Designing a minibinder against a Chitinophagaceae HDIG domain-containing protein

Our target is an HDIG domain-containing protein from Chitinophagaceae.

Target sequence: MLNSRMQLFVQDLLKSLPAAYSYHNVNHTLSVQHQANAIAQQLGITGRDAALIDAAALWHDTGYLITYAGHEEASCGLARKHLPEFGFSQQEITAICSMIMATKLPQAPQNIGGEILADADLAYLGTTSAAATAETLFEELSAIKPGFTRQQWRTQQLDFISHHQYFTIPCQEKFEPLKQVYLAALRKNEG

Starting binder: MKFLENEEFFVEAARNLYDWLRELGKSPEDAKEYIMDLRQKVFGFTEEEYEYYRKILDRVASER

Modelled complex:
Amino acid sequence: MLNSRMQLFVQDLLKSLPAAYSYHNVNHTLSVQHQANAIAQQLGITGRDAALIDAAALWHDTGYLITYAGHEEASCGLARKHLPEFGFSQQEITAICSMIMATKLPQAPQNIGGEILADADLAYLGTTSAAATAETLFEELSAIKPGFTRQQWRTQQLDFISHHQYFTIPCQEKFEPLKQVYLAALRKNEG
Amino acid sequence: MKFLENEEFFVEAARNLYDWLRELGKSPEDAKEYIMDLRQKVFGFTEEEYEYYRKILDRVASER
Repeated sequence: MLNSRMQLFVQDLLKSLPAAYSYHNVNHTLSVQHQANAIAQQLGITGRDAALIDAAALWHDTGYLITYAGHEEASCGLARKHLPEFGFSQQEITAICSMIMATKLPQAPQNIGGEILADADLAYLGTTSAAATAETLFEELSAIKPGFTRQQWRTQQLDFISHHQYFTIPCQEKFEPLKQVYLAALRKNEG
Repeated sequence: MKFLENEEFFVEAARNLYDWLRELGKSPEDAKEYIMDLRQKVFGFTEEEYEYYRKILDRVASER
């Protein structure tokens, strides 16, 4: 069977996220999972190591069901609770959680799997859809944070993106050029 | 408590997660315990905070 039981389980679980989460939803998770798998493939990572990266990507935002702030640790909590039933060992679950924690800002991955997931999580910055995707995150943050303004969002984006760098060579080559275009556009606009 | 400004989203997520656990065959009490155990691990609730969020979850369950 081509479809993983785990894949369907987590996709179903993510449908429980609040409707106001216009960015952190099942589509975001699937996009990150696709990118993480593509990066891993480009780096020649296969077999069980690729399966660990895939699982980390799939589970990485499940913690939004528990908390908005600190969702990365909550995602690890959900992963630890369920991954044994999907055939992952405790050692593998520890590695998966290490990768999930690499998505916490500021990103500080401790291994290649964490670098892959950290890059995949922010791949949107290096696409022609960066502005549209960022707008969905502004809408979500505006719902969660009373009084959050476009000027505050612009300031946060400028600070965040100007200090961001992709860790993996495939992402540096593929995404950095368009990320710099997006960053330049943000710098020219007043908030 | 800091989450009071965003309580509607915590209630929505708890409601949806409770329903999902019930569809998986968990009893009402097991579903509530699942949610509270995960939240306790993340937040480290004081006794007062735990009681507050448990009462919200009890209300969610009773509406089902």

Every structure and binding effect we discuss is a computed prediction rather than a measurement.

Mutant 1. With Asn16→Gln/Val42→Ile, the binder is predicted to end up binding far worse. In the starting design, our first parent sequence, Asn16 on helix 1 hydrogen-bonds to the target's Ser16, while Val42 on helix 2 rests against the target's Ile66, Thr67 and Ala74. Both replacements are just one carbon larger, yet no reliable complex emerges. We cannot tell which is responsible.

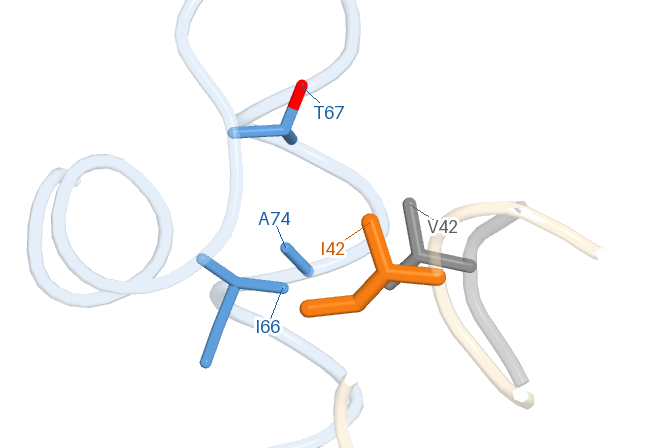
Val42→Ile is overlaid on the parent's pose near target Ile66, Thr67 and Ala74, with the old side chain gray, the new one orange and target residues blue. Throughout, dashed lines are the polar contacts of just the one model drawn; the discussion ignores those that don't recur across predictions.

Mutant 2. Should Leu17→Asn be made, predicted recognition of the target deteriorates sharply, leaving no dependable binding mode. Leu17, on helix 1, only grazes the target's Leu13, Ser16 and Ile66. A polar amide may suit these largely greasy surroundings poorly, or the leucine may support the binder's own fold.

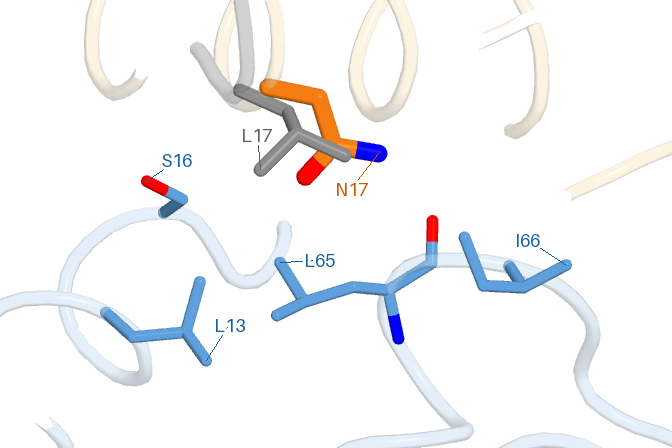
Leu17→Asn is overlaid on the parent's pose beside target Leu13, Ser16, Leu65 and Ile66.

Mutant 3. Owing to Trp20→Gly, the modelled complex weakens greatly, and its arrangement becomes uncertain. The tryptophan, on helix 1, covers the target's Phe9, Asp12 and Leu13 and hydrogen-bonds to that aspartate. Glycine offers no side chain to do either, and probably loosens the helix too.

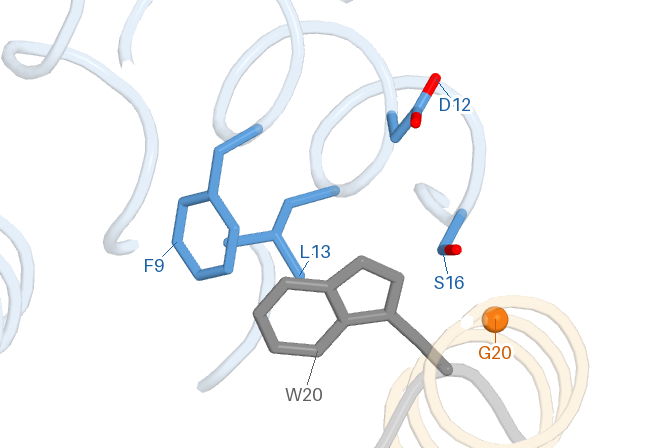
Trp20→Gly is shown with target Phe9, Asp12, Leu13 and Ser16.

Mutant 4. Against the target, Val42→Phe makes for a better predicted binder. The ring keeps valine's contacts with target Ile66, Thr67 and Ala74 and reaches on to Gly70 and Glu73, plausibly using the room that small glycine and alanine leave. Elsewhere, the binder's Leu17 settles against target Ser16 and Leu65, and its Glu23 no longer sits near the like charge of target Asp12. The binder's Trp20 loses its hydrogen bond, and its Tyr34 leaves target Leu78. This becomes the parent sequence.

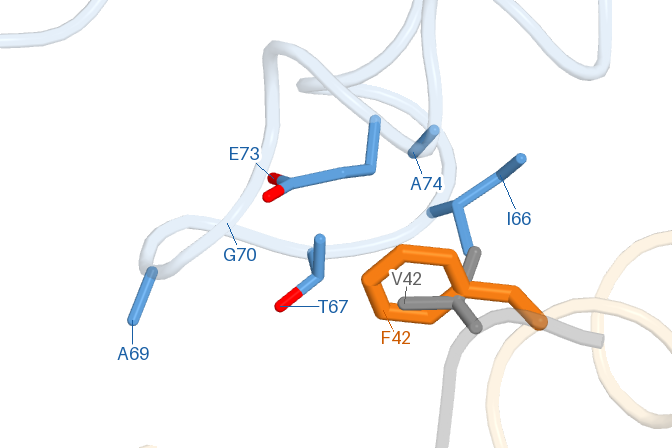
Val42→Phe is shown among target Ile66, Thr67, Gly70, Glu73 and Ala74.

Mutant 5. Carrying Glu12→Lys, the binder is expected to bind far worse than the parent sequence. The glutamate, on helix 1, lies against the target's Pro18 and hydrogen-bonds to the backbone of its Ala19. Lysine cannot accept such a bond and finds no lasting contact. The binder's Leu17 also loses its packing, so the glutamate may help seat the whole helix.

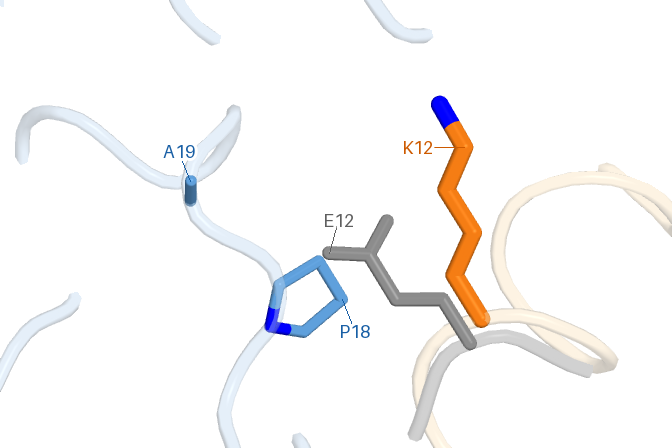
Glu12→Lys is shown next to target Pro18 and Ala19.

Mutant 6. Asp37→Arg/Phe42→His is strongly unfavorable for predicted binding, and the binder cannot be placed with confidence. Asp37, on helix 2, only brushes the target's Lys81, and arginine would bring a like charge near it. Histidine puts a smaller, more polar ring on the patch around target Ile66 and Ala74. Either substitution could be to blame.

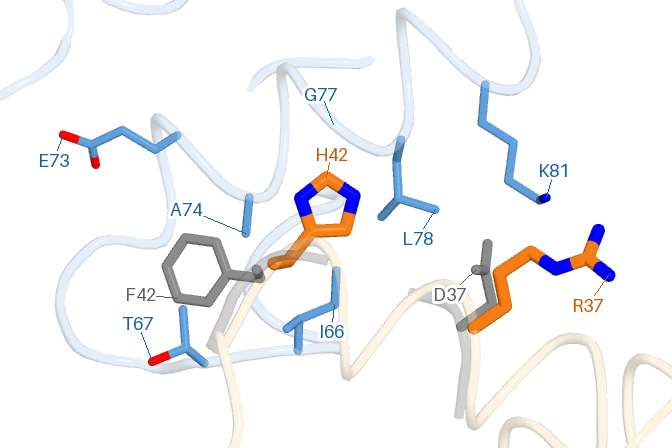
Asp37→Arg/Phe42→His is overlaid on the parent's pose near target Ile66, Thr67, Glu73, Ala74 and Lys81.

Mutant 7. As for Leu17→Ser, the binder ends up binding much worse in the prediction, again without a trustworthy pose. In this parent, the leucine sits against the target's Ser16 and Leu65. Serine and asparagine have now fared alike, which suggests that the position needs hydrophobic bulk.

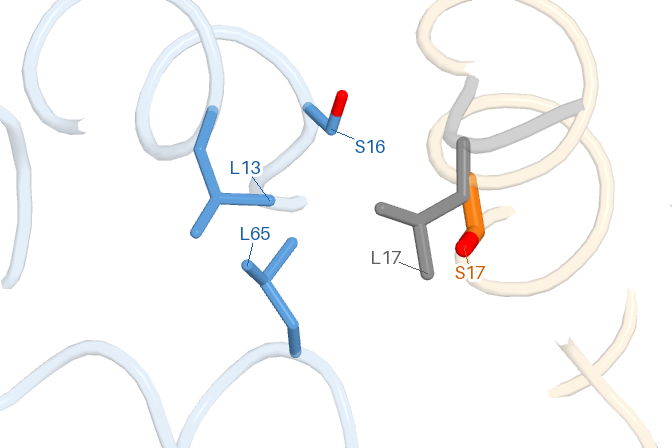
Leu17→Ser is overlaid on the parent's pose beside target Leu13, Ser16 and Leu65.

Mutant 8. Should Glu12→Asp/Phe43→Glu be made, recognition of the target is predicted to fall away steeply, with no convincing complex. Aspartate keeps the charge but may be too short to reach the backbone of target Ala19. On helix 2, glutamate puts a charge where Phe43 covers target Ile66 and Thr67. We cannot separate the two effects.

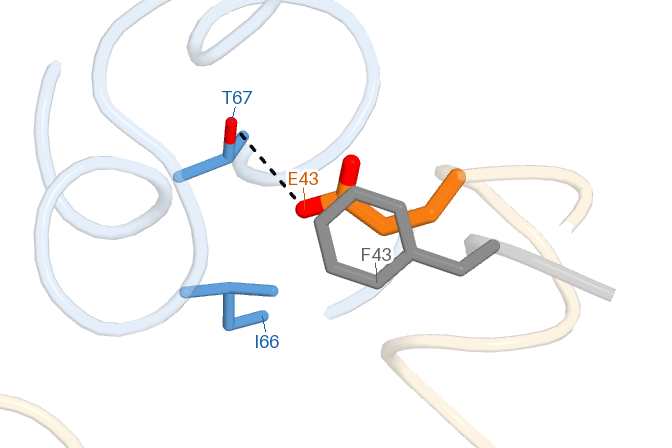
Phe43→Glu is shown with target Ile66 and Thr67.

Mutant 9. Owing to Asn6→Ser/Arg39→Phe, the computed complex becomes far weaker and has no well-defined pose. In the parent, Asn6 in a binder loop hydrogen-bonds to the backbone of target Ile144, and Arg39 on helix 2 to that of target Leu65. Serine has less reach and phenylalanine's side chain cannot form such a bond, but this pair alone does not show which matters.

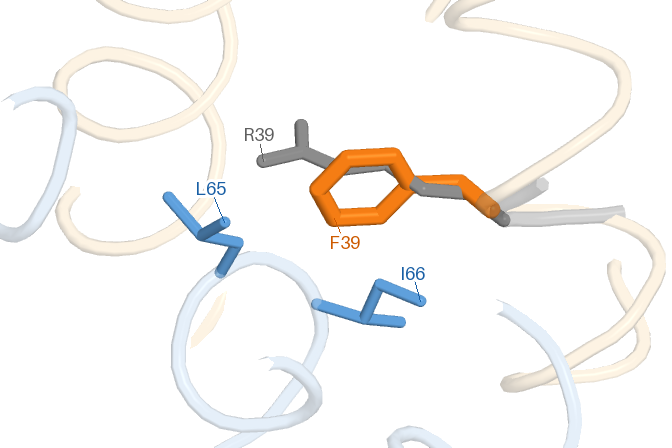
Arg39→Phe is overlaid on the parent's pose near target Leu65 and Ile66.

Mutant 10. Against the target, Lys41→Glu makes for a better binder, by prediction. Neither residue at this helix 2 position touches the target steadily, so the contacts offer no explanation. The charge reversal might act through longer-range electrostatics or on the binder's own stability. We carry Glu41 forward alongside Phe42.

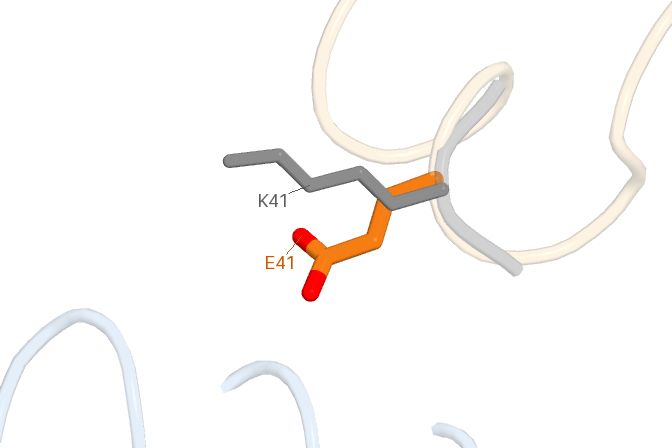
Lys41→Glu is shown with no target residue close enough to draw.

Mutant 11. Carrying Phe9→Glu, the binder is modelled as binding far worse than the parent sequence. Its Phe9, on helix 1, nestles among the target's Pro18, Ala20, Tyr21, Ala143 and Ile144. Glutamate loses both alanines and brings a charge into a mostly nonpolar site, where shedding water is probably costly.

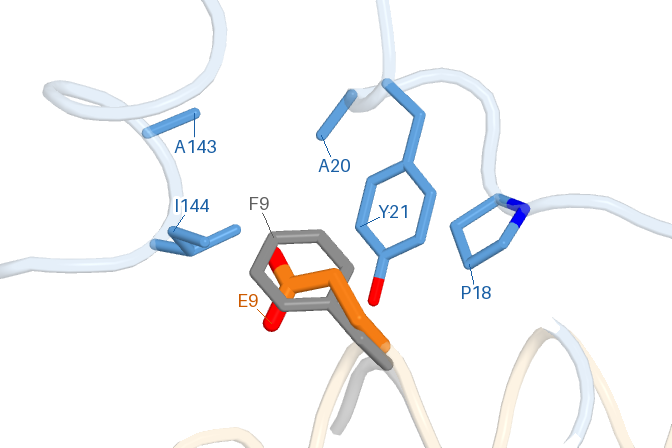
Phe9→Glu is shown among target Pro18, Ala20, Tyr21, Ala143 and Ile144.

Mutant 12. Phe9→Val is unfavorable for predicted binding, though less so than glutamate. Valine keeps only target Pro18 and Tyr21. The binder's Trp20 regains its bond to target Asp12 and its Leu38 meets target Ile66, while its Leu17 slips off target Ser16. Being nonpolar seems insufficient here without the size to span the site.

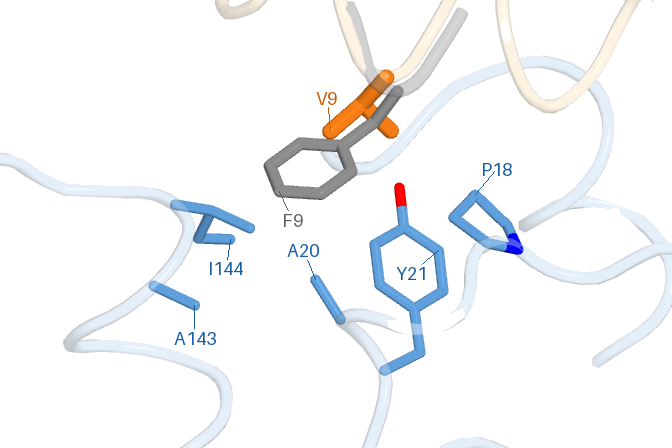
Phe9→Val is shown among target Pro18, Ala20, Tyr21, Ala143 and Ile144.

Mutant 13. As for Tyr34→Phe, the binder is expected to end up binding worse. The tyrosine, on helix 2, leans on the target's Lys81 and His82 and hydrogen-bonds to the histidine. Phenylalanine still touches His82 but loses the bond and the lysine. Although the binder's Asn6 gains packing and a backbone hydrogen bond at target Ile144, this apparently does not make up for the missing hydroxyl.

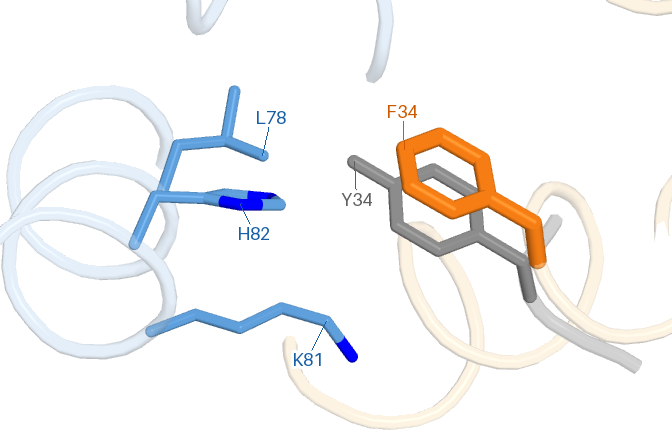
Tyr34→Phe is shown with target Leu78, Lys81 and His82.

Mutant 14. Should Leu38→Ile/Ile56→Leu be made, predicted recognition of the target improves. On helix 2, Ile38 keeps leucine's contacts with target Leu78 and Lys81 and adds Ile66, perhaps because its branching fits that surface better. Position 56, on helix 3, has no stable target contact before or after. The new packing is a tempting explanation, but neither substitution is tested alone. Both join the parent sequence.

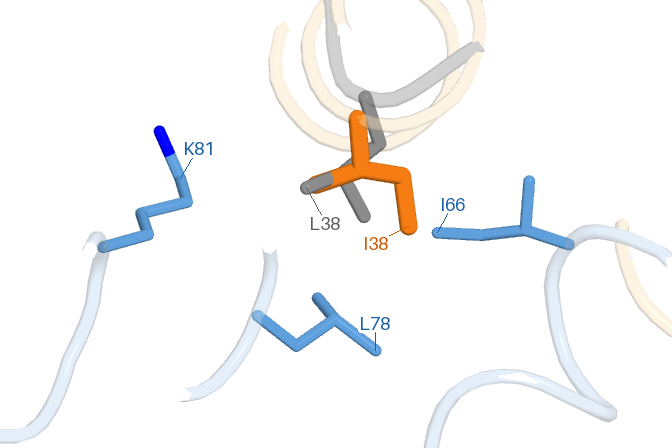
Leu38→Ile is shown with target Ile66, Leu78 and Lys81.

Mutant 15. With Trp20→Phe, the modelled complex stays about as strong as before. The smaller ring covers the same target residues, Phe9, Asp12 and Leu13, and in this parent the tryptophan has no hydrogen bond to lose. Set beside the glycine result, this suggests that aromatic coverage is what counts. The parent keeps Trp20.

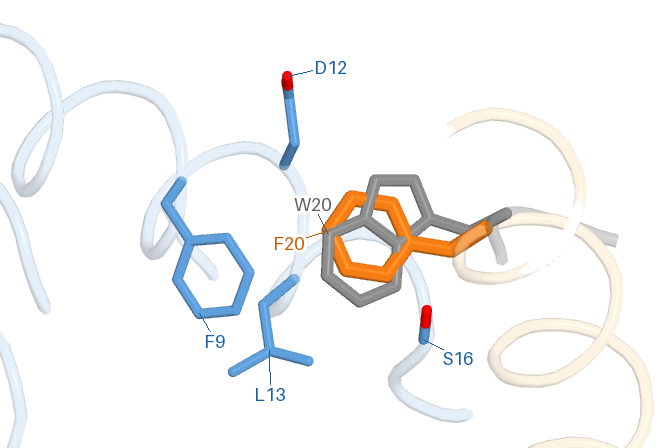
Trp20→Phe is shown with target Phe9, Asp12, Leu13 and Ser16.

Mutant 16. Against the target, Arg39→Phe on its own makes for a far worse predicted binder. The arginine now only skims target Ile66, and the ring packs against it. However, the binder's Phe9 leaves target Pro18, Ala20 and Ala143 for Ile66 and Thr67. One local gain seems to disturb the fit of helix 1, and this substitution may also account for mutant 9.

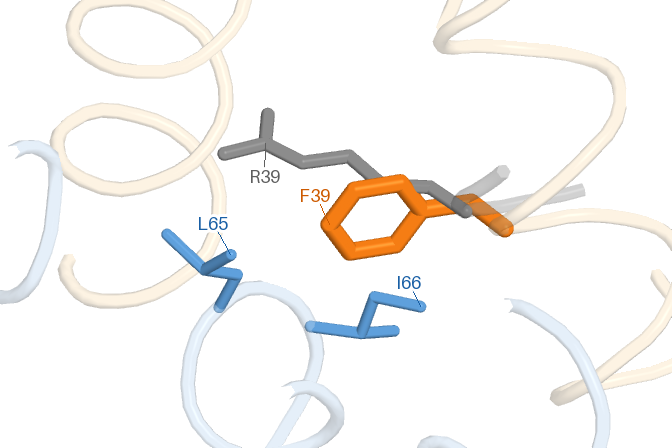
Arg39→Phe is shown beside target Leu65 and Ile66.

Mutant 17. Carrying Ala13→Lys, the binder is predicted to bind much like the parent sequence. Alanine, on helix 1, touches only target Pro18. Lysine adds packing on target Tyr21 and Leu65, with hydrogen bonds to Tyr21 and the Tyr64 backbone, and the binder's Glu5 also bonds to that Tyr21. The cost of desolvating and ordering a flexible, charged side chain may cancel these gains. Ala13 stays.

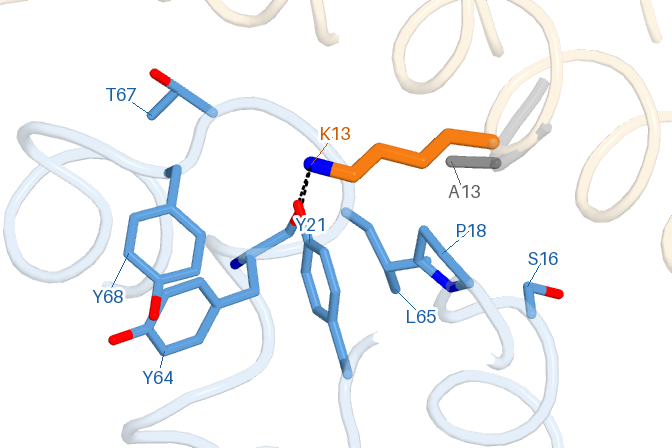
Ala13→Lys is shown with target Pro18, Tyr21, Tyr64 and Leu65.

The best design overall is mutant 14, which carries Leu38→Ile/Lys41→Glu/Val42→Phe/Ile56→Leu. It is predicted to bind far better than the starting design, through a confidently modelled interface.

Final binder: MKFLENEEFFVEAARNLYDWLRELGKSPEDAKEYIMDIRQEFFGFTEEEYEYYRKLLDRVASER

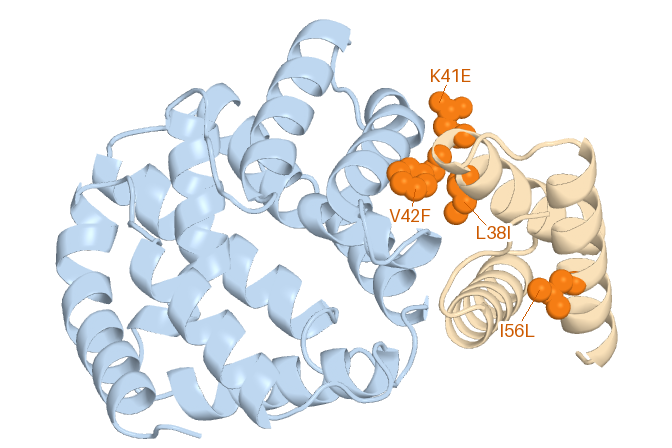
The final complex has the target in pale blue, the binder in pale orange and the side chains that differ from the start as orange spheres.

So what does this target want? On binder helix 1, the predictions favor a large nonpolar ring at position 9, spanning target Pro18, Ala20, Ala143 and Ile144, and glutamate at 12, bonded to the target's Ala19 backbone. They favor leucine at 17 against target Leu65, and tryptophan or phenylalanine at 20 over target Phe9 and Leu13. The binder's Asn16 keeps its bond to target Ser16, although it is never varied alone.

On helix 2, they favor tyrosine at 34, with its hydroxyl for target His82, and phenylalanine at 42, reaching toward target Gly70 and Ala74. The binder's Ile38 and Phe43 join that ring around target Ile66, with less direct evidence for each. Glutamate is preferred to lysine at 41, for reasons the contacts leave open.

The predictions argue against small or polar replacements at binder positions 9 and 17, glycine at 20, lysine at 12 and phenylalanine at 39. Extra contacts do not guarantee better predicted binding, so judge each substitution by what happens across the whole interface.